Substitutions in a minibinder against an adenylate cyclase

The target was adenylate cyclase from Thermoproteaceae.

Target sequence: MLEVEAKFRADLSEVRGRLLKLGAVLLEKKTEIDVYYQHPCRDFAETDEALRVRYVDGAAEVTYKGPRLAASAKTRLELSASAEGEVDSILTALGFNKVASIKKTREYYSYRSFTISLDRVEGLGDFVEIEAVASSPDVVKSIEDEIAELAERLGLRERVESTYLELFLQRAR

Starting binder sequence: GEEVEATEEERELIERLRAQGLRDAVAMLEYYIREGEAEPFRRLAEMLRRLDGQPFKYTLRIEV

Backbone model:
Amino acid sequence: MLEVEAKFRADLSEVRGRLLKLGAVLLEKKTEIDVYYQHPCRDFAETDEALRVRYVDGAAEVTYKGPRLAASAKTRLELSASAEGEVDSILTALGFNKVASIKKTREYYSYRSFTISLDRVEGLGDFVEIEAVASSPDVVKSIEDEIAELAERLGLRERVESTYLELFLQRAR
Amino acid sequence: GEEVEATEEERELIERLRAQGLRDAVAMLEYYIREGEAEPFRRLAEMLRRLDGQPFKYTLRIEV
Repeated sequence: MLEVEAKFRADLSEVRGRLLKLGAVLLEKKTEIDVYYQHPCRDFAETDEALRVRYVDGAAEVTYKGPRLAASAKTRLELSASAEGEVDSILTALGFNKVASIKKTREYYSYRSFTISLDRVEGLGDFVEIEAVASSPDVVKSIEDEIAELAERLGLRERVESTYLELFLQRAR
Repeated sequence: GEEVEATEEERELIERLRAQGLRDAVAMLEYYIREGEAEPFRRLAEMLRRLDGQPFKYTLRIEV
């Protein structure tokens, strides 16, 4: 799947009101606990990689995120698998170390071809993500323009280029 | 920079990915070829080659 997304700092109460006015539909609300791990022999900060285990309602999802590719800096390969067992203990036994635990409440909205996420992230504040699926790399610029237009209608002014992990690690310093 | 020319091995990888229905991965590799982005092409091709023949769920995420 090819997905295009942008992240913004936001006043969630204001954005929610504007979404409802536009006729957006709330799909679900959930609490996510994202635990990030550091490889025992590779410095993920140097390689620009990430390993995350996301917990939602007792279910776990393991995600590997590859480096942001140099020509587009923002394009990452993401590999995901569901897990029903103790992933945490397996990774720890292999020598991985936890480097962050990020808890957030997320509301998902649908509007036209967009998914809009309203995130309250413990310790980091409030954010909105706007996401759409691209049929090919050739339409990415058009989708970016559509995201910018929707962001303006939602009153989103402050683009955030950092990941939640990067923001978390910056505050922990 | 230098134009991107896929090796025989890389062309074979692209065709296997296409046959497996991994259309977004193929589209991104072909995009890098068309745009002359040699380094991103090589890196993505290498990553996808290591995963060839494995069952996996993937996303290519573009942060704008």

All structures and changes in binding described here were predicted by a computational model, and none was measured in the laboratory.

Trial 1. Given Tyr58Val, the model expected binding far weaker than that of the starting design, which served as the first reference. Tyr58, on the binder's strand, had rested against target Leu77, and with valine the binder could not be placed reliably. A short, branched side chain may have been unable to fill the space of the ring. The substitution was dropped.

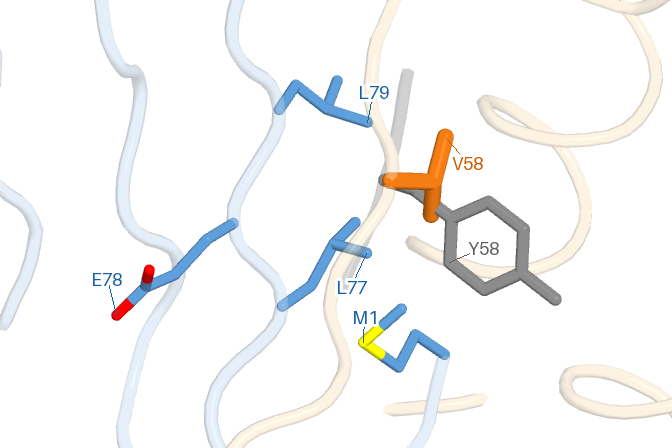
Binder Tyr58Val is shown near target Met1, Leu77, Glu78 and Leu79, with the old side chain gray, the new one orange and target residues blue. The close-ups each come from a single predicted structure, whose polar contacts are dashed; the text goes by what most predictions agree on, which may be fewer bonds.

Trial 2. Met47Gln, in the binder's third helix, gave a better predicted binder than the reference. Methionine had touched target Tyr64, Pro67 and Leu77, whereas glutamine kept only Leu77. Elsewhere, binder Tyr32 gained a hydrogen bond to target Thr75, so the polar side chain may have let the helices settle differently against the target. This variant became the reference.

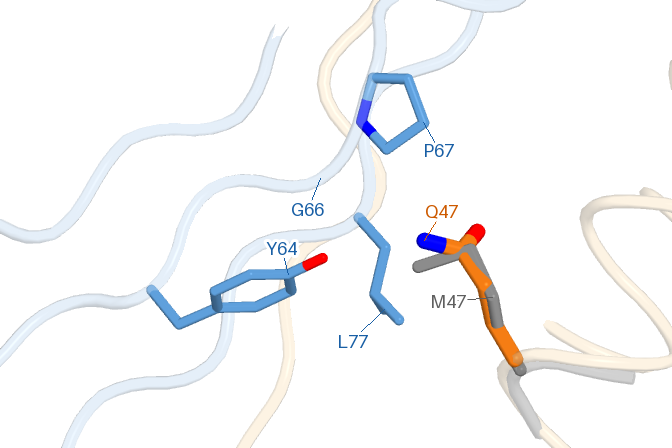
Binder Met47Gln is shown with target Tyr64, Gly66, Pro67 and Leu77.

Trial 3. For Tyr58Phe/Arg61Val, both on the binder's strand, the computed outcome was binding on par with the reference. Phe58 stayed against target Leu77 and added a backbone hydrogen bond to target Met1. Val61 gave up the arginine's salt bridges to target Glu3, Glu5, Glu78 and Glu131, but kept its packing against Glu5 and Glu78 and its backbone bond to Arg76. Binder Gln47 and Phe56 lost their contacts with target Leu77 and Leu79, respectively. The salt bridges appeared dispensable, although one substitution could have offset the other. Neither was kept.

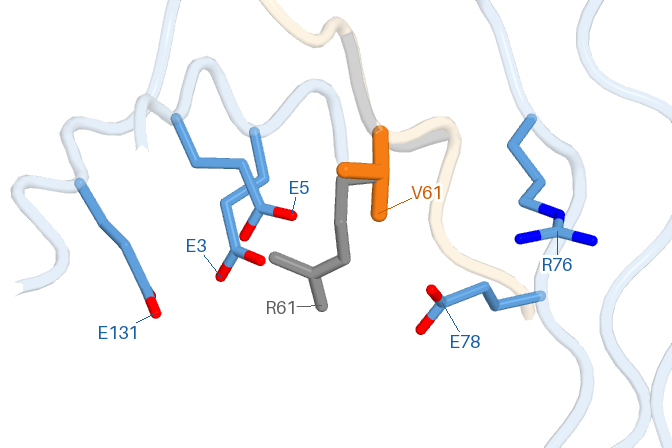
Binder Arg61Val is shown with target Glu3, Glu5, Arg76, Glu78 and Glu131.

Trial 4. Given Ala27Met/Tyr31Phe, in the binder's second helix, the model expected improved binding. Alanine had touched only target Pro137, while the longer methionine reached Ser136 as well. Phe31 remained on Pro137 but lost the tyrosine's hydrogen bond to target Ser72 and its contact with Ala73, and binder Leu44 gained a contact with target Leu69. Fuller nonpolar cover around the proline was a plausible cause, though neither substitution was tested alone. Both entered the reference.

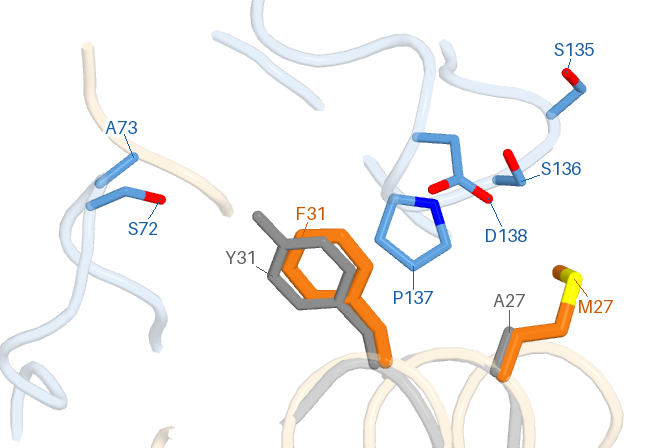
Binder Ala27Met/Tyr31Phe is shown with target Ser72, Ala73, Ser136 and Pro137.

Trial 5. Tyr58Glu in the binder made for a poorer predicted partner than the reference. Glutamate formed a backbone hydrogen bond with target Met1 but lost the packing against target Leu77. A carboxylate was presumably a poor replacement for an aromatic ring beside a leucine, and Tyr58 stayed.

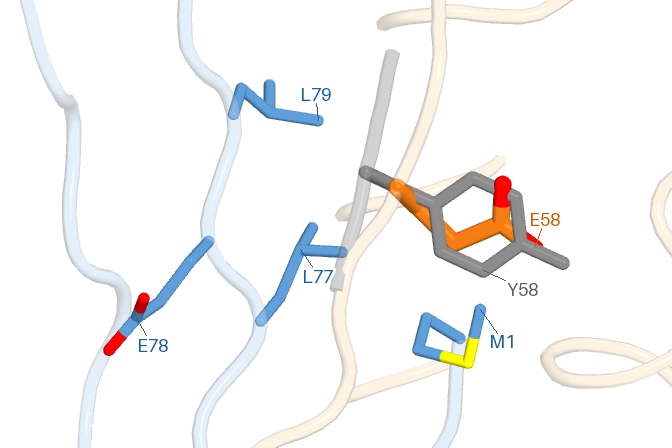
Binder Tyr58Glu is shown with target Met1, Leu77, Glu78 and Leu79.

Trial 6. The Glu37Arg/Leu51Tyr variant was predicted to bind far more loosely than the reference. Glu37, in a binder loop, had only grazed target Ala71 and Ser72, and arginine formed a hydrogen bond to the Ala71 backbone. In the third helix, Tyr51 met target Leu79 as leucine had, but binder Arg43 lost target Pro67 and binder Gln47 lost target Leu77. The bulkier ring or the reversed loop charge may have displaced that helix. Both substitutions were discarded.

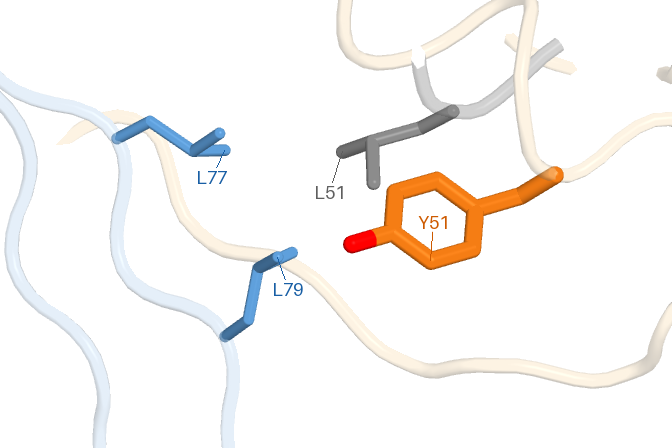
Binder Leu51Tyr is shown with target Leu77 and Leu79.

Trial 7. Given Tyr58Asn, the model expected diminished binding. Where the binder's tyrosine had lain against target Leu77, asparagine made only glancing contact with target Met1, Leu77, Glu78 and Leu79. Valine, glutamate and asparagine had all lost ground here, while phenylalanine had been tolerated as part of a pair, which suggested that the ring mattered more than its hydroxyl. The reference was unchanged.

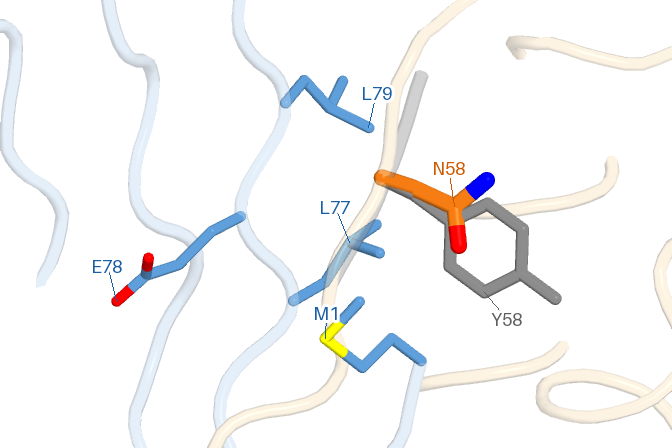
Binder Tyr58Asn is shown with target Met1, Leu77, Glu78 and Leu79.

Trial 8. Leu44Pro, in the binder's third helix, gave a far poorer predicted binder. Leucine had packed against target Leu69, whereas proline merely brushed target Leu77. The surrounding contacts shifted: binder Tyr32 lost its hydrogen bond to target Thr75, and binder Arg43 lost Leu69. New hydrogen bonds joined binder Glu37 to target Ser72 and binder Gln47 to target Tyr64, and binder Phe41 reached Thr75. Proline lacks the amide hydrogen that a helix uses, so these gains probably reflected distortion rather than a better fit. Leu44 was retained.

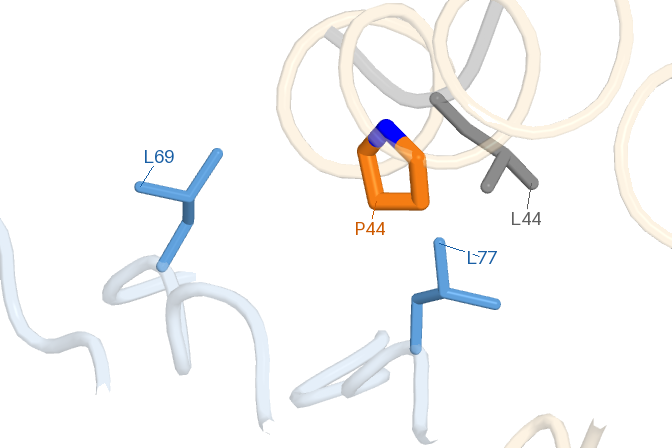
Binder Leu44Pro is shown with target Leu69 and Leu77.

Trial 9. For Met28Ser, the computed outcome was much looser binding than the reference. Met28, in the binder's second helix, had lain against target Pro137, and the serine variant had no dependable position on the target. A small polar side chain probably removed nonpolar bulk that helped seat this helix. The substitution was rejected.

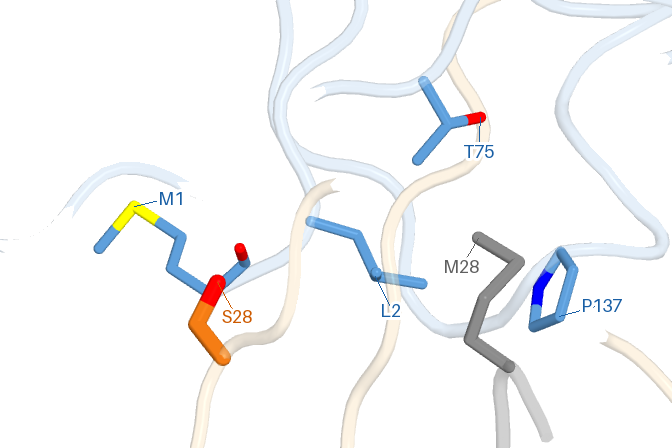
Binder Met28Ser, laid onto the earlier design's pose, is shown with target Met1, Leu2, Thr75 and Pro137.

Trial 10. Given Phe31Leu, in the binder's second helix, the model expected weaker binding. Both side chains touched target Pro137, so the contacts did not explain the difference. Aromatic faces often stack well on proline rings, an interaction that leucine may have been unable to match. Phe31 stayed.

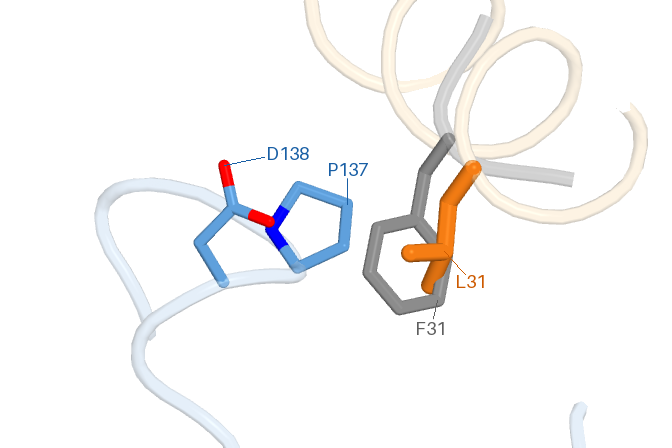
Binder Phe31Leu is shown with target Pro137 and Asp138.

Trial 11. Gln47Val/Thr59His in the binder was predicted to make it a far poorer partner. Val47, in the third helix, still met target Leu77. His59, on the strand, kept the threonine's packing against target Glu3 and its backbone bond to Glu78. Binder Tyr32 even gained contacts with target Leu69 and Ala71, and binder Glu37 with Ala71. The contacts therefore offered no clear cause. Valine is generally less suited to helices than glutamine, and histidine less suited to strands than threonine, so either could have contributed. Neither was kept.

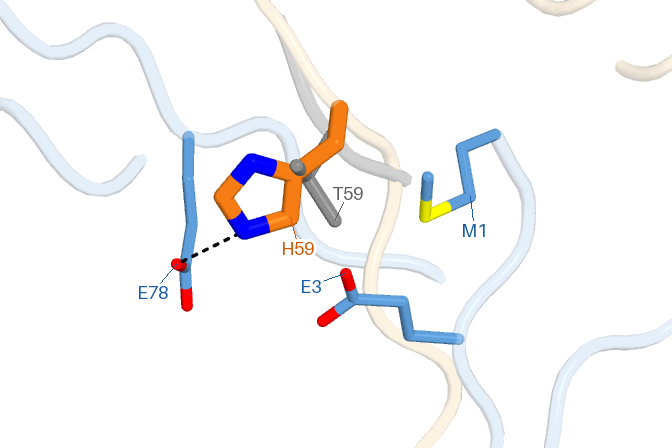
Binder Thr59His is shown with target Met1, Glu3 and Glu78.

Trial 12. The Asp24Asn/Glu63Tyr variant was computed to bind far more loosely than the reference. Asp24, in the binder's second helix, had touched target Met1 and hydrogen-bonded to its backbone. Glu63, on the binder's strand, had paired with the backbone of target Lys74 while lying near the like charge of target Glu5. The variant could not be positioned with confidence. Any relief of repulsion was apparently outweighed, but the cost could not be assigned to either substitution, and both were dropped.

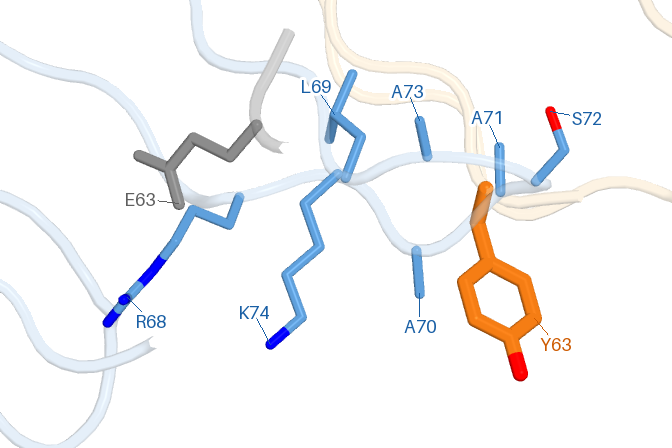
Binder Glu63Tyr, laid onto the earlier design's pose, is shown with target residues Arg68 through Lys74.

Trial 13. Given Tyr32Phe, in the binder's second helix, the model expected improved binding. Removing the hydroxyl ended the hydrogen bond to target Thr75, and the ring instead packed against target Ala70. Binder Leu44 also lost its contact with target Leu69. A buried hydroxyl must repay the cost of leaving water, and a plain ring against this nonpolar part of the loop may have been the better exchange. This variant became the reference.

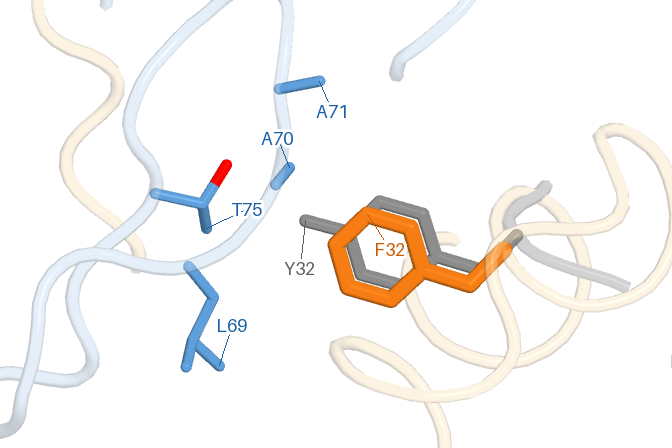
Binder Tyr32Phe is shown with target Leu69, Ala70, Ala71 and Thr75.

Trial 14. Glu3Pro/Arg43Gln in the binder left predicted binding on par with the reference. Binder position 3, in a loop, had no lasting target contact in either form. In the third helix, Gln43 kept target Leu69 but lost Pro67. Binder Tyr58 gained a backbone hydrogen bond with target Met1, and target Leu2 exchanged its contact with binder Asp24 for one with binder Ile62. These small shifts seemed to balance, and the pair was not adopted.

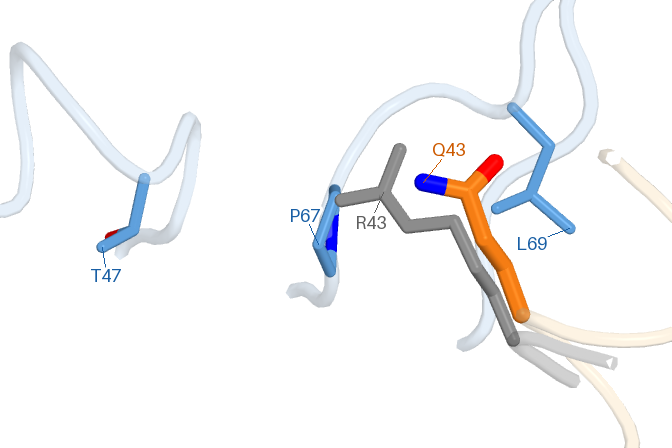
Binder Arg43Gln is shown with target Thr47, Pro67 and Leu69.

Trial 15. For Pro40Ala, the computed outcome was binding about equal to the reference. Proline, in the binder's third helix, had rested against target Ala70, while alanine only skimmed target Leu69. The proline contact apparently contributed little, and the reference stood.

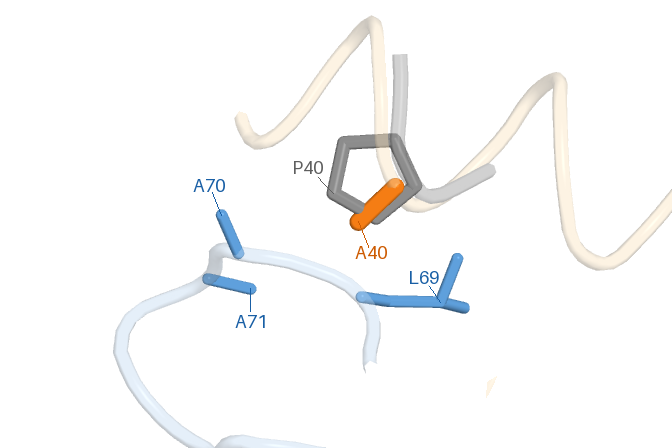
Binder Pro40Ala is shown with target Leu69, Ala70 and Ala71.

Trial 16. Given Phe41Leu, in the binder's third helix, the model expected diminished binding. Neither residue made a persistent contact with the target, so the interface did not account for the result. The larger ring may have supported the packing of the binder's own helices. Phe41 was retained.

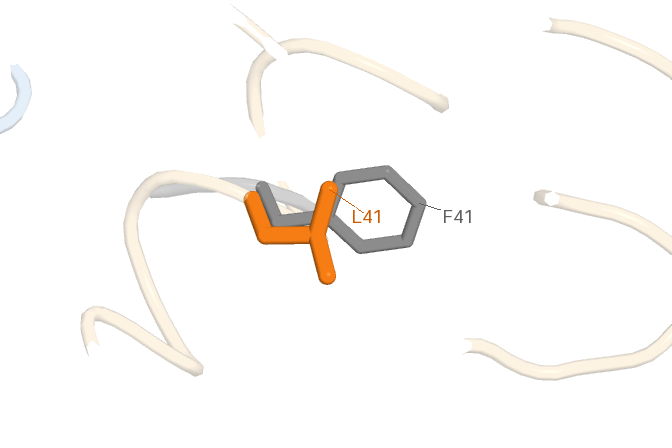
Binder Phe41Leu is shown with no target residue close enough to be drawn.

The best design overall was the one from trial 13. It carried Ala27Met/Tyr31Phe/Tyr32Phe/Met47Gln, had a confidently modelled interface, and was predicted to bind far better than the starting design.

Final binder sequence: GEEVEATEEERELIERLRAQGLRDAVMMLEFFIREGEAEPFRRLAEQLRRLDGQPFKYTLRIEV

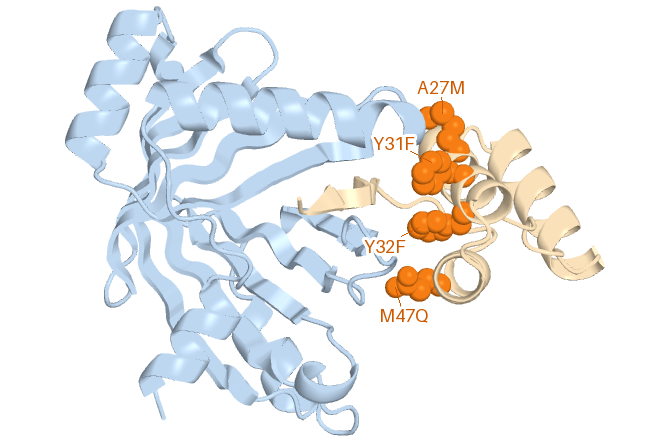
The whole final complex is shown with the target pale blue, the binder pale orange and the side chains that differ from the start as orange spheres.

The predictions favored a binder whose strand and tail, Lys57 to Val64, paired through the backbone with target Met1, Glu3 and Glu5 on one side and Lys74, Arg76, Glu78 and Ser80 on the other. Binder position 58 did best with an aromatic ring against target Leu77. Binder Leu60, Ile62 and Val64 supplied further nonpolar packing but were never varied. Binder Arg61 complemented a cluster of target glutamates, although valine was tolerated there alongside Tyr58Phe.

On the binder's second helix, the predictions favored sizeable nonpolar side chains: methionine at 28 and phenylalanine at 31 against target Pro137, methionine at 27 beside them (tested only together with Phe31), and phenylalanine rather than tyrosine at 32, facing target Ala70. On the third helix, glutamine was preferred to methionine at 47, while Pro40Ala and, in a pair, Arg43Gln made little difference.

The changes to avoid in the binder, on these predictions, were loss of the ring at 31, 41 or 58, a small polar residue at 28, and proline at 44. Glu37Arg/Leu51Tyr, Gln47Val/Thr59His and Asp24Asn/Glu63Tyr were also strongly disfavored, though only tested as pairs. Added hydrogen bonds were an unreliable guide to predicted binding, which seemed to depend more on well-placed nonpolar side chains and an intact fold.